Editing a nanobody against a Conexibacter plasmid stabilization system protein

The starting design is a 123-residue nanobody: QVQLQESGGGLVQAGSSLRLACAATGSISSINQMGWYRQAPGKQRGMVAIIQKGGSTFYADSVKGRFTISRDNAKNTVYLQMNSLKPEDTATYYCHANSVSVSGDRLYASDYWGQGTQVTVSS

Its target is a plasmid stabilization system protein from Conexibacter, or possibly one domain of it: MPEIRVAAAAAEDLRELILTHELPPDTPQRVAGRLSPLRRFPKLGPALDGRWAGTRYVLGPWSWLVIVYEYDASADVVTVLTMRDARRVDAPTSS

The two are predicted to dock like this:
């Protein structure tokens, strides 16, 4: 079974999201729950393209939260790289 | 926006087969993944089968070898062929789709759920 590692940047992303979005105190446990299927199916997350080529994603406890990871098959390690607020907006806004 | 419509559920005897269908309409070109989840009373919703845009499939261990997920791209429909049904397969089956699109460094995510279709397997 693959090992799941969380990069320092991803842990920092989650801490920031908890603060800025006033997420519940059990958010880290909810995120861990969304990652647990990767222990059985490390390629379960669809591949990303463009600047994110080589990575995959799963959705977090809220569908706006994208958890980006990579899977190193030779080491059998899943590494969570970042967590992003990926909301679509309906109004004209710049990124 | 994507709409998902399930069909094919019902009440059957153990050992029977059913085929669920999930038709997708709307902005379907952005969908990266479709699949089925199920929820029995008192249980959490769990993954049953997933098919990715590139054709890769994934199955829960409890259904592997009995269930087959497939896609008909002409009809924008994903099917779940359920063979050798058991009473423990009794659940509401939900179709799910998600998309994440990339724009430069930005990621944009959406997911969609159908209303669910009941499958009841009697002994």
């Amino acid at each position: 079974m693959p090992e799941i590692r969380v990069a320092a940047a991803a842990a920092e992303d989650l801490r920031e999201l908890i603060l800025t979005h006033e997420l519940p105190p059990d958010t880290p446990q909810r995120v861990a729950g969304r990652l647990s299927p990767l222990r059985r199916f490390p390629k379960l997350g669809p591949a990303l393209d463009g600047r994110w080529a080589g990575t995959r994603y799963v959705l977090g406890p809220w569908s706006w939260l994208v958890i980006v990871y990579e899977y190193d098959a030779s080491a059998d390690v899943v590494t969570v790289l970042t967590m992003r607020d990926a909301r679509r907006v309906d109004a004209p806004t710049s990124s | 926006q994507v709409q998902l419509q399930e069909s094919g559920g019902g009440l059957v005897q153990a050992g029977s087969s059913l085929r669920l269908a999930c038709a997708a309409t709307g902005s379907i070109s952005s969908i990266n993944q479709m699949g089925w989840y199920r929820q029995a009373p008192g249980k959490q919703r769990g993954m049953v089968a997933i098919i990715q845009k590139g054709g890769s499939t994934f199955y829960a261990d409890s259904v592997k070898g009995r269930f087959t997920i497939s896609r008909d791209n002409a009809k924008n429909t994903v099917y779940l062929q359920m063979n050798s049904l058991k009473p423990e397969d009794t659940a509401t089956y939900y179709c799910h789709a998600n998309s994440v699109s990339v724009s430069g460094d930005r990621l944009y995510a959406s997911d969609y759920w159908g209303q669910g279709t009941q499958v009841t397997v009697s002994s």

The binder's CDR3 loop covers a largely hydrophobic patch that includes target Leu48, Trp52, Tyr57, Leu59 and Val66. CDR1 meets target Pro46 and Tyr57, CDR2 lies against Phe41, Lys43 and Leu44, and the framework reaches Arg40 and Phe41. Numbering is sequential along each chain, not by an antibody scheme. Every structure and outcome here is computed, and none is measured.

Each variant edits the baseline, meaning the best design so far.

1. Could Asn32Trp cost the binder some of its grip? Result: Yes, the predicted grip loosens greatly. In CDR1, Asn32 rests against target Pro46 and Tyr57 and hydrogen-bonds to the tyrosine. The variant cannot be placed reliably on the target, which suggests that the bulky indole does not fit here.

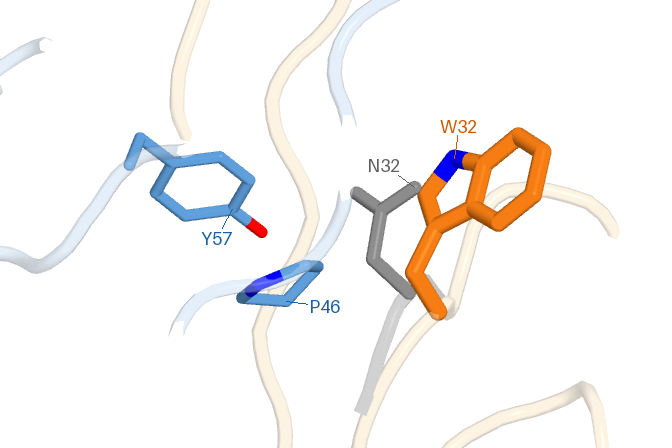
Asn32Trp, with the old side chain gray, the new one orange, and target Pro46 and Tyr57 blue. These views use one predicted model apiece and draw its polar contacts as dashes; the text counts only contacts that most of the models share.

2. Which way does binding move with Phe58Arg? Result: Sharply downward, in the prediction. The CDR2 phenylalanine lies against target Phe41, Lys43 and Leu44, whereas the arginine variant finds no dependable binding position. Losing the ring and bringing a positive charge toward target Lys43 could both contribute.

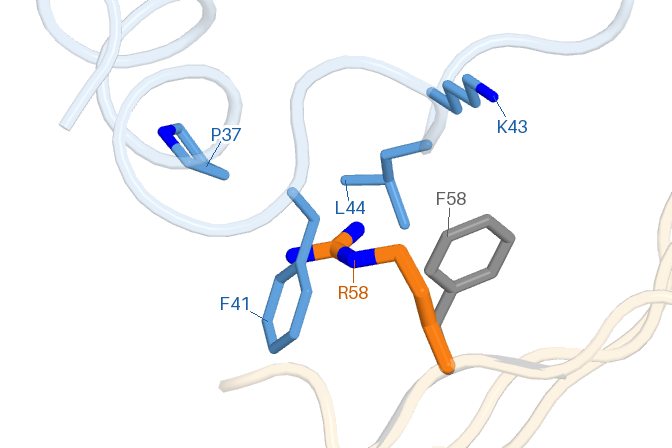
Phe58Arg, laid onto the earlier design's pose, with target Phe41, Lys43 and Leu44.

3. If Val102Thr and Ala109Pro were the only differences from the baseline, would binding remain the same? Result: No, it is predicted to increase, and both CDR3 edits are kept. Thr102 retains valine's contact with target Trp52 and adds a hydrogen bond to Asp49. Pro109 trades a backbone hydrogen bond with target Ala86 for packing against Ala86 and Val66. Binder Val100 also gains a backbone hydrogen bond to target Tyr57, while binder Asp111 loses its bond to target Ser63. Neither edit can be credited alone.

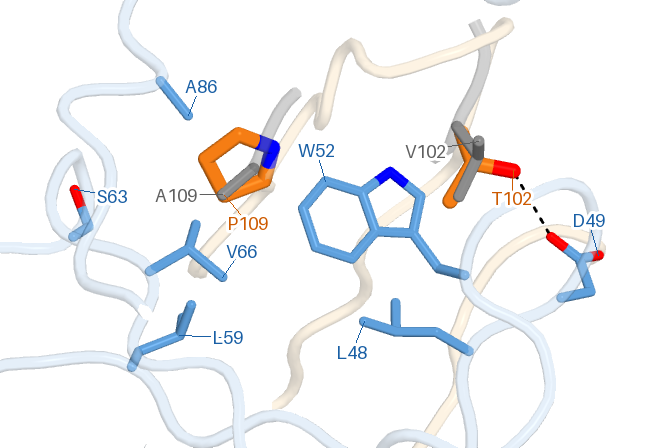
Val102Thr and Ala109Pro, with target residues including Asp49, Trp52, Val66 and Ala86.

4. Does Val100Met improve binding? Result: No, it is a predicted regression. Methionine still touches target Leu48, Tyr57 and Val66, but the backbone hydrogen bond to Tyr57 disappears, and binder Asn32, Ile50 and Thr102 lose packing elsewhere. The longer chain may shift how the binder sits.

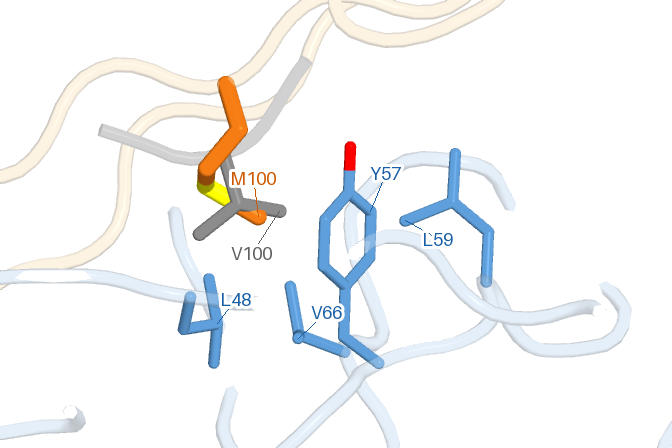
Val100Met among target Leu48, Tyr57, Leu59 and Val66.

5. If built, would the Ser110Arg variant beat the baseline? Result: Probably not; it is expected to fall short. Ser110 in CDR3 only grazes target Leu59, and arginine finds no lasting partner. Binder Met47 gains contact with target Phe41, so the contacts leave the decline largely unexplained.

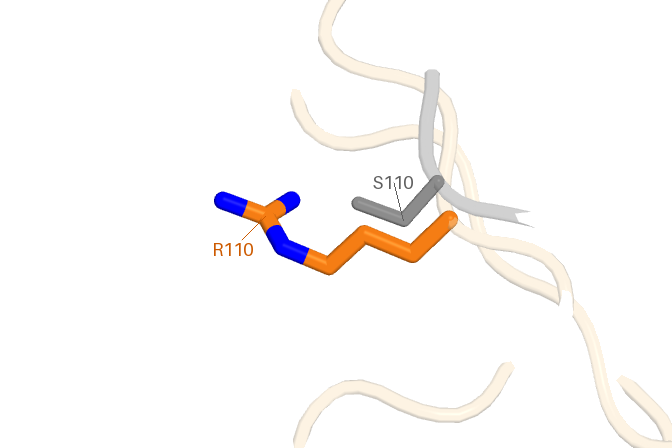
Ser110Arg, with no target residue near enough to draw.

6. Could Asp111Glu weaken the binder's grip? Result: No, the modelled grip tightens, and the edit joins the baseline. Asp111 in CDR3 touches target Leu59 and Ser63. Glutamate stays against Leu59 and hydrogen-bonds to Ser63, perhaps because its extra methylene gives the carboxylate better reach. Binder Met47 also picks up contact with target Phe41.

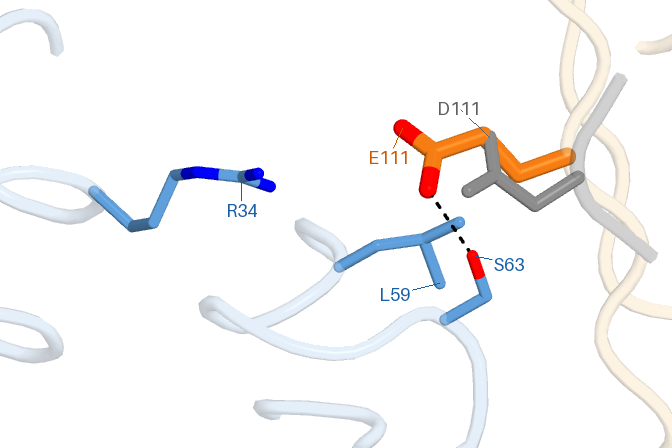
Asp111Glu beside target Arg34, Leu59 and Ser63.

7. In which direction do Gln52Asn and Val100Ile take binding? Result: Neither; predicted binding is about the same, and the baseline stays. In CDR2, the shorter Asn52 keeps the hydrogen bond to the backbone of target Leu44 but not Lys43. Ile100 preserves valine's packing without its backbone bond to target Tyr57. Binder Asn32 also loses its bond to that tyrosine, while binder Glu111 gains packing against target Ser63. The lost bonds may be dispensable, or the edits may offset each other.

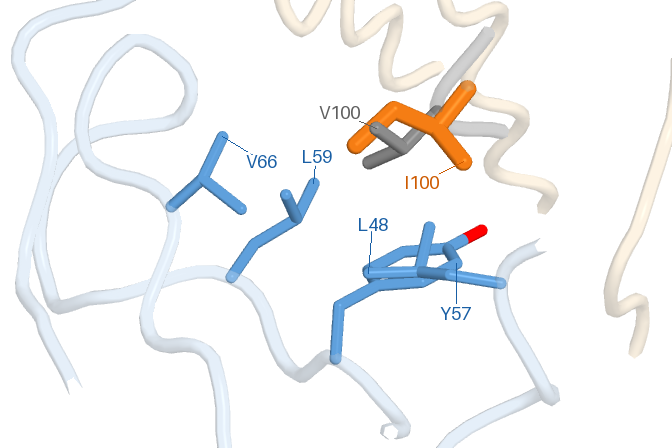
Val100Ile among target Leu48, Tyr57, Leu59 and Val66.

8. With only Gln33Lys and Tyr59Gln changed, would binding hold steady? Result: No, it is predicted to fall steeply. Lys33 in CDR1 still touches target Pro46 but lacks the hydrogen bond that the baseline's Gln33 makes to the Leu44 backbone. Binder residue 59 only brushes target Phe41 either way. New contacts from CDR3 to target Trp52 and Ser63 do not make up the difference. The lysine is a plausible cause, though it is not tested alone.

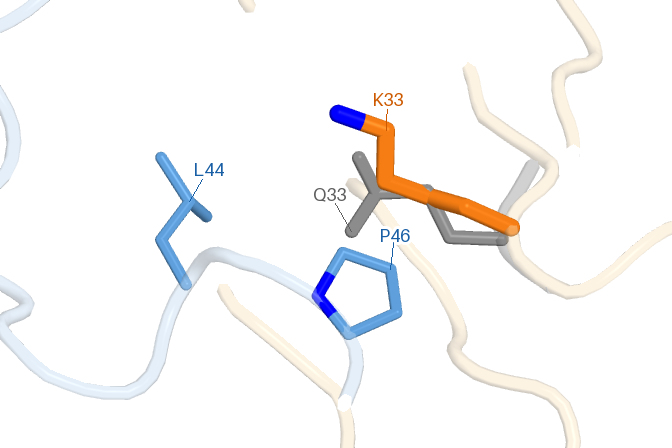
Gln33Lys beside target Leu44 and Pro46.

9. Is the variant with Phe58Pro and Arg106Thr an improvement? Result: No, it is a large computed regression. Pro58 keeps contact with target Phe41 and Leu44 but loses Lys43. Binder residue 106 stays marginal, skimming target Trp52 and Val89 instead of Trp52 and Arg88. Together with Phe58Arg, this suggests that the aromatic ring matters, although Arg106Thr may share the blame.

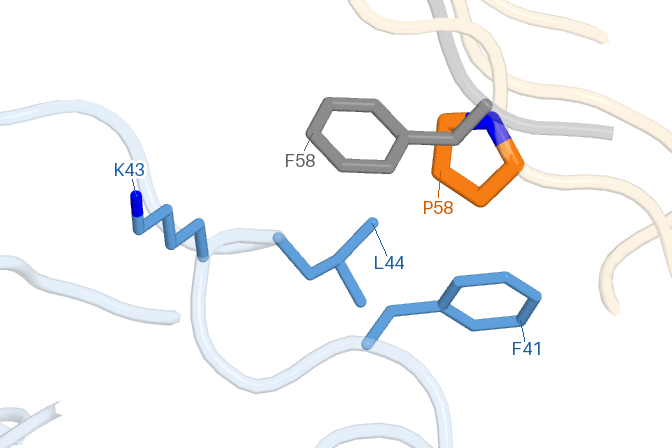
Phe58Pro with target Phe41, Lys43 and Leu44.

10. Would an Asn98Pro variant outdo the baseline? Result: Probably not; its predicted binding is weaker. Asn98 in CDR3 hydrogen-bonds to target Tyr57 and touches both Tyr57 and Leu59. Proline, which cannot donate a hydrogen bond, keeps only Leu59. Binder Asn32 also loses hold of target Pro46 and Tyr57, so the two asparagines may support each other.

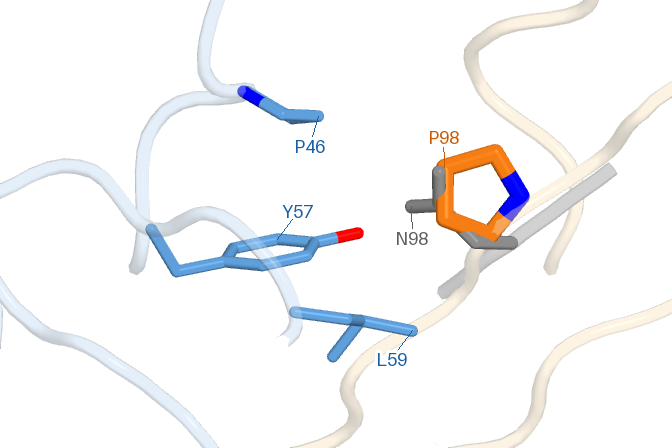
Asn98Pro with target Pro46, Tyr57 and Leu59.

11. Could Leu107Ile cost the binder some grip? Result: Yes, the computed grip loosens. Leu107 in CDR3 nestles among target Leu48, Trp52, Val66 and Arg84, and isoleucine loses Arg84. In CDR1, contact with target Tyr57 and the hydrogen bond to Leu44 also go. Branching closer to the backbone apparently suits this site less well, despite similar hydrophobicity.

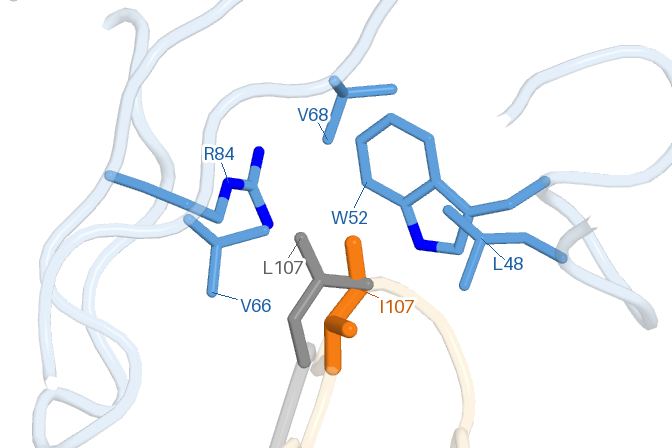
Leu107Ile among target Leu48, Trp52, Val66, Val68 and Arg84.

12. Which way does Thr102Asp shift binding? Result: Downward; predicted binding deteriorates. Aspartate stays against target Trp52 but loses the hydrogen bond to Asp49, which probably repels its negative charge. Nearby, binder Asp105 loses a backbone bond to target Trp52, and binder Leu107 slips off target Leu48 and Arg84.

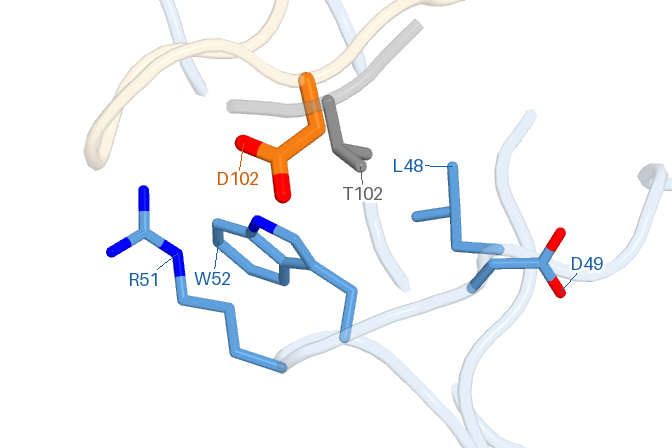
Thr102Asp beside target Leu48, Asp49, Arg51 and Trp52.

13. If Ile50Val and Pro109Asn were the only changes, would binding stay the same? Result: No, it is expected to drop greatly. The smaller Val50 in CDR2 loses contact with target Leu44. Asn109 replaces proline's packing against target Trp64, Val66 and Ala86 with hydrogen bonds to the backbones of Ser63 and Ala86. Other CDR3 contacts rearrange, with both gains and losses. The new polar contacts seemingly cannot replace the lost nonpolar ones, though each edit's share is unknown.

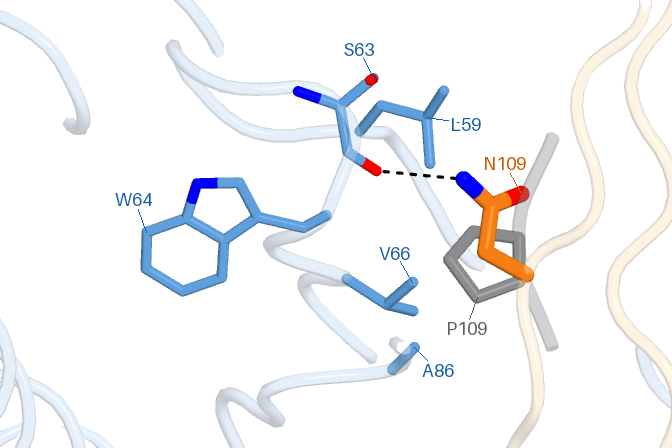
Pro109Asn with target Ser63, Trp64, Val66 and Ala86.

14. Does Asp105Ser represent an improvement? Result: No; modelled binding is about level, and Asp105 stays. Serine gives up the baseline's salt bridge with target Arg51 but keeps the backbone hydrogen bonds to Trp52 and Arg84. The backbone seems to matter more than the charge at this CDR3 position.

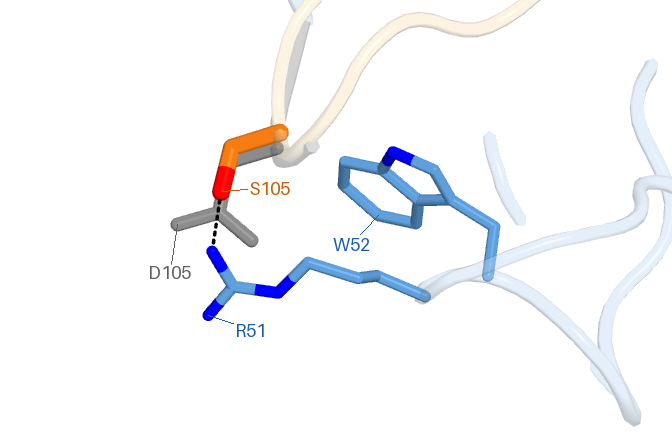
Asp105Ser beside target Arg51 and Trp52.

15. Assuming Gly104Ile were built, would it beat the baseline? Result: Probably not; it is predicted to fall short. Both residues make only glancing contact with target Arg51 and Trp52, so the contacts offer no explanation. Glycine may permit a CDR3 conformation that isoleucine resists.

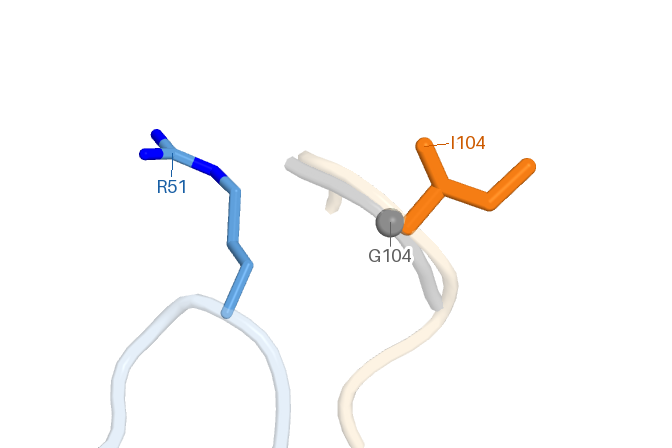
Gly104Ile near target Arg51.

16. Could Gln52Phe and Asn98Ser together loosen the grip? Result: Yes, the predicted grip weakens severely. In the baseline, Gln52 hydrogen-bonds to the backbones of target Lys43 and Leu44, and binder Asn98 bonds to target Tyr57. The variant's placement is too uncertain for its contacts to be read. The ring may be too bulky, the serine too short, or both.

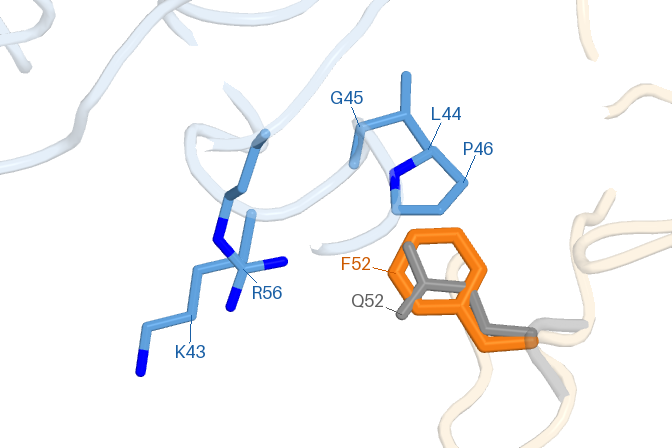
Gln52Phe, laid onto the earlier design's pose, with target Lys43, Leu44 and Pro46.

17. In which direction does binding change with Gln52Leu? Result: Upward; predicted binding improves, and the edit is kept. Leucine gives up the hydrogen bonds to the backbones of target Lys43 and Leu44 and settles against Pro46. A medium-sized nonpolar side chain may gain more here than an amide, which must shed water to form its bonds.

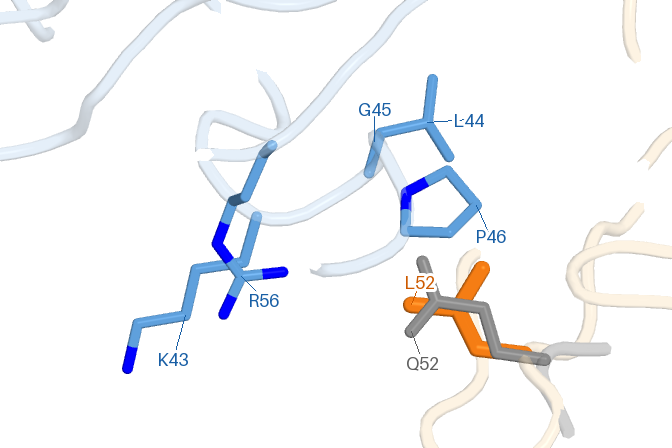
Gln52Leu with target Lys43, Leu44 and Pro46.

The best design overall carries Gln52Leu, Val102Thr, Ala109Pro and Asp111Glu. Its interface is modelled with confidence, and it is predicted to bind far better than the starting design.

Its sequence is: QVQLQESGGGLVQAGSSLRLACAATGSISSINQMGWYRQAPGKQRGMVAIILKGGSTFYADSVKGRFTISRDNAKNTVYLQMNSLKPEDTATYYCHANSVSTSGDRLYPSEYWGQGTQVTVSS

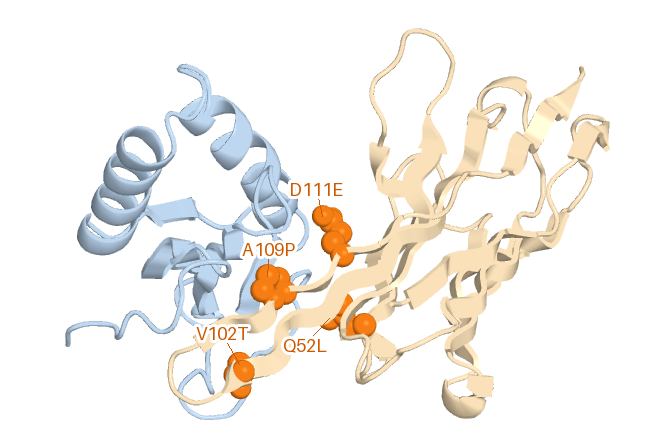
The whole final complex, with the target pale blue, the binder pale orange, and side chains that differ from the start as orange spheres.

What does this target want from a binder? The predictions favor closely fitted nonpolar side chains on two patches. Binder Val100, Leu107 and Pro109 cover the surface around target Leu48, Trp52 and Val66. An aromatic Phe58, with aliphatic Ile50 and Leu52, covers target Phe41, Leu44 and Pro46. The support for binder Ile50 and Pro109 comes only from paired edits.

Around these patches, the predictions favor polar groups of suitable reach: binder Asn32 and Asn98 at target Tyr57, a threonine at binder position 102 facing target Asp49, a glutamate at 111 reaching target Ser63, and probably a glutamine at 33 for the target's Leu44 backbone. The charge of binder Asp105 appears optional.

They disfavor tryptophan at binder position 32, arginine at 58 or 110, proline at 98, methionine at 100, aspartate at 102, and isoleucine at 104 or 107. Overall, they reward a side chain's fit to its site more consistently than added bulk or an extra hydrogen bond.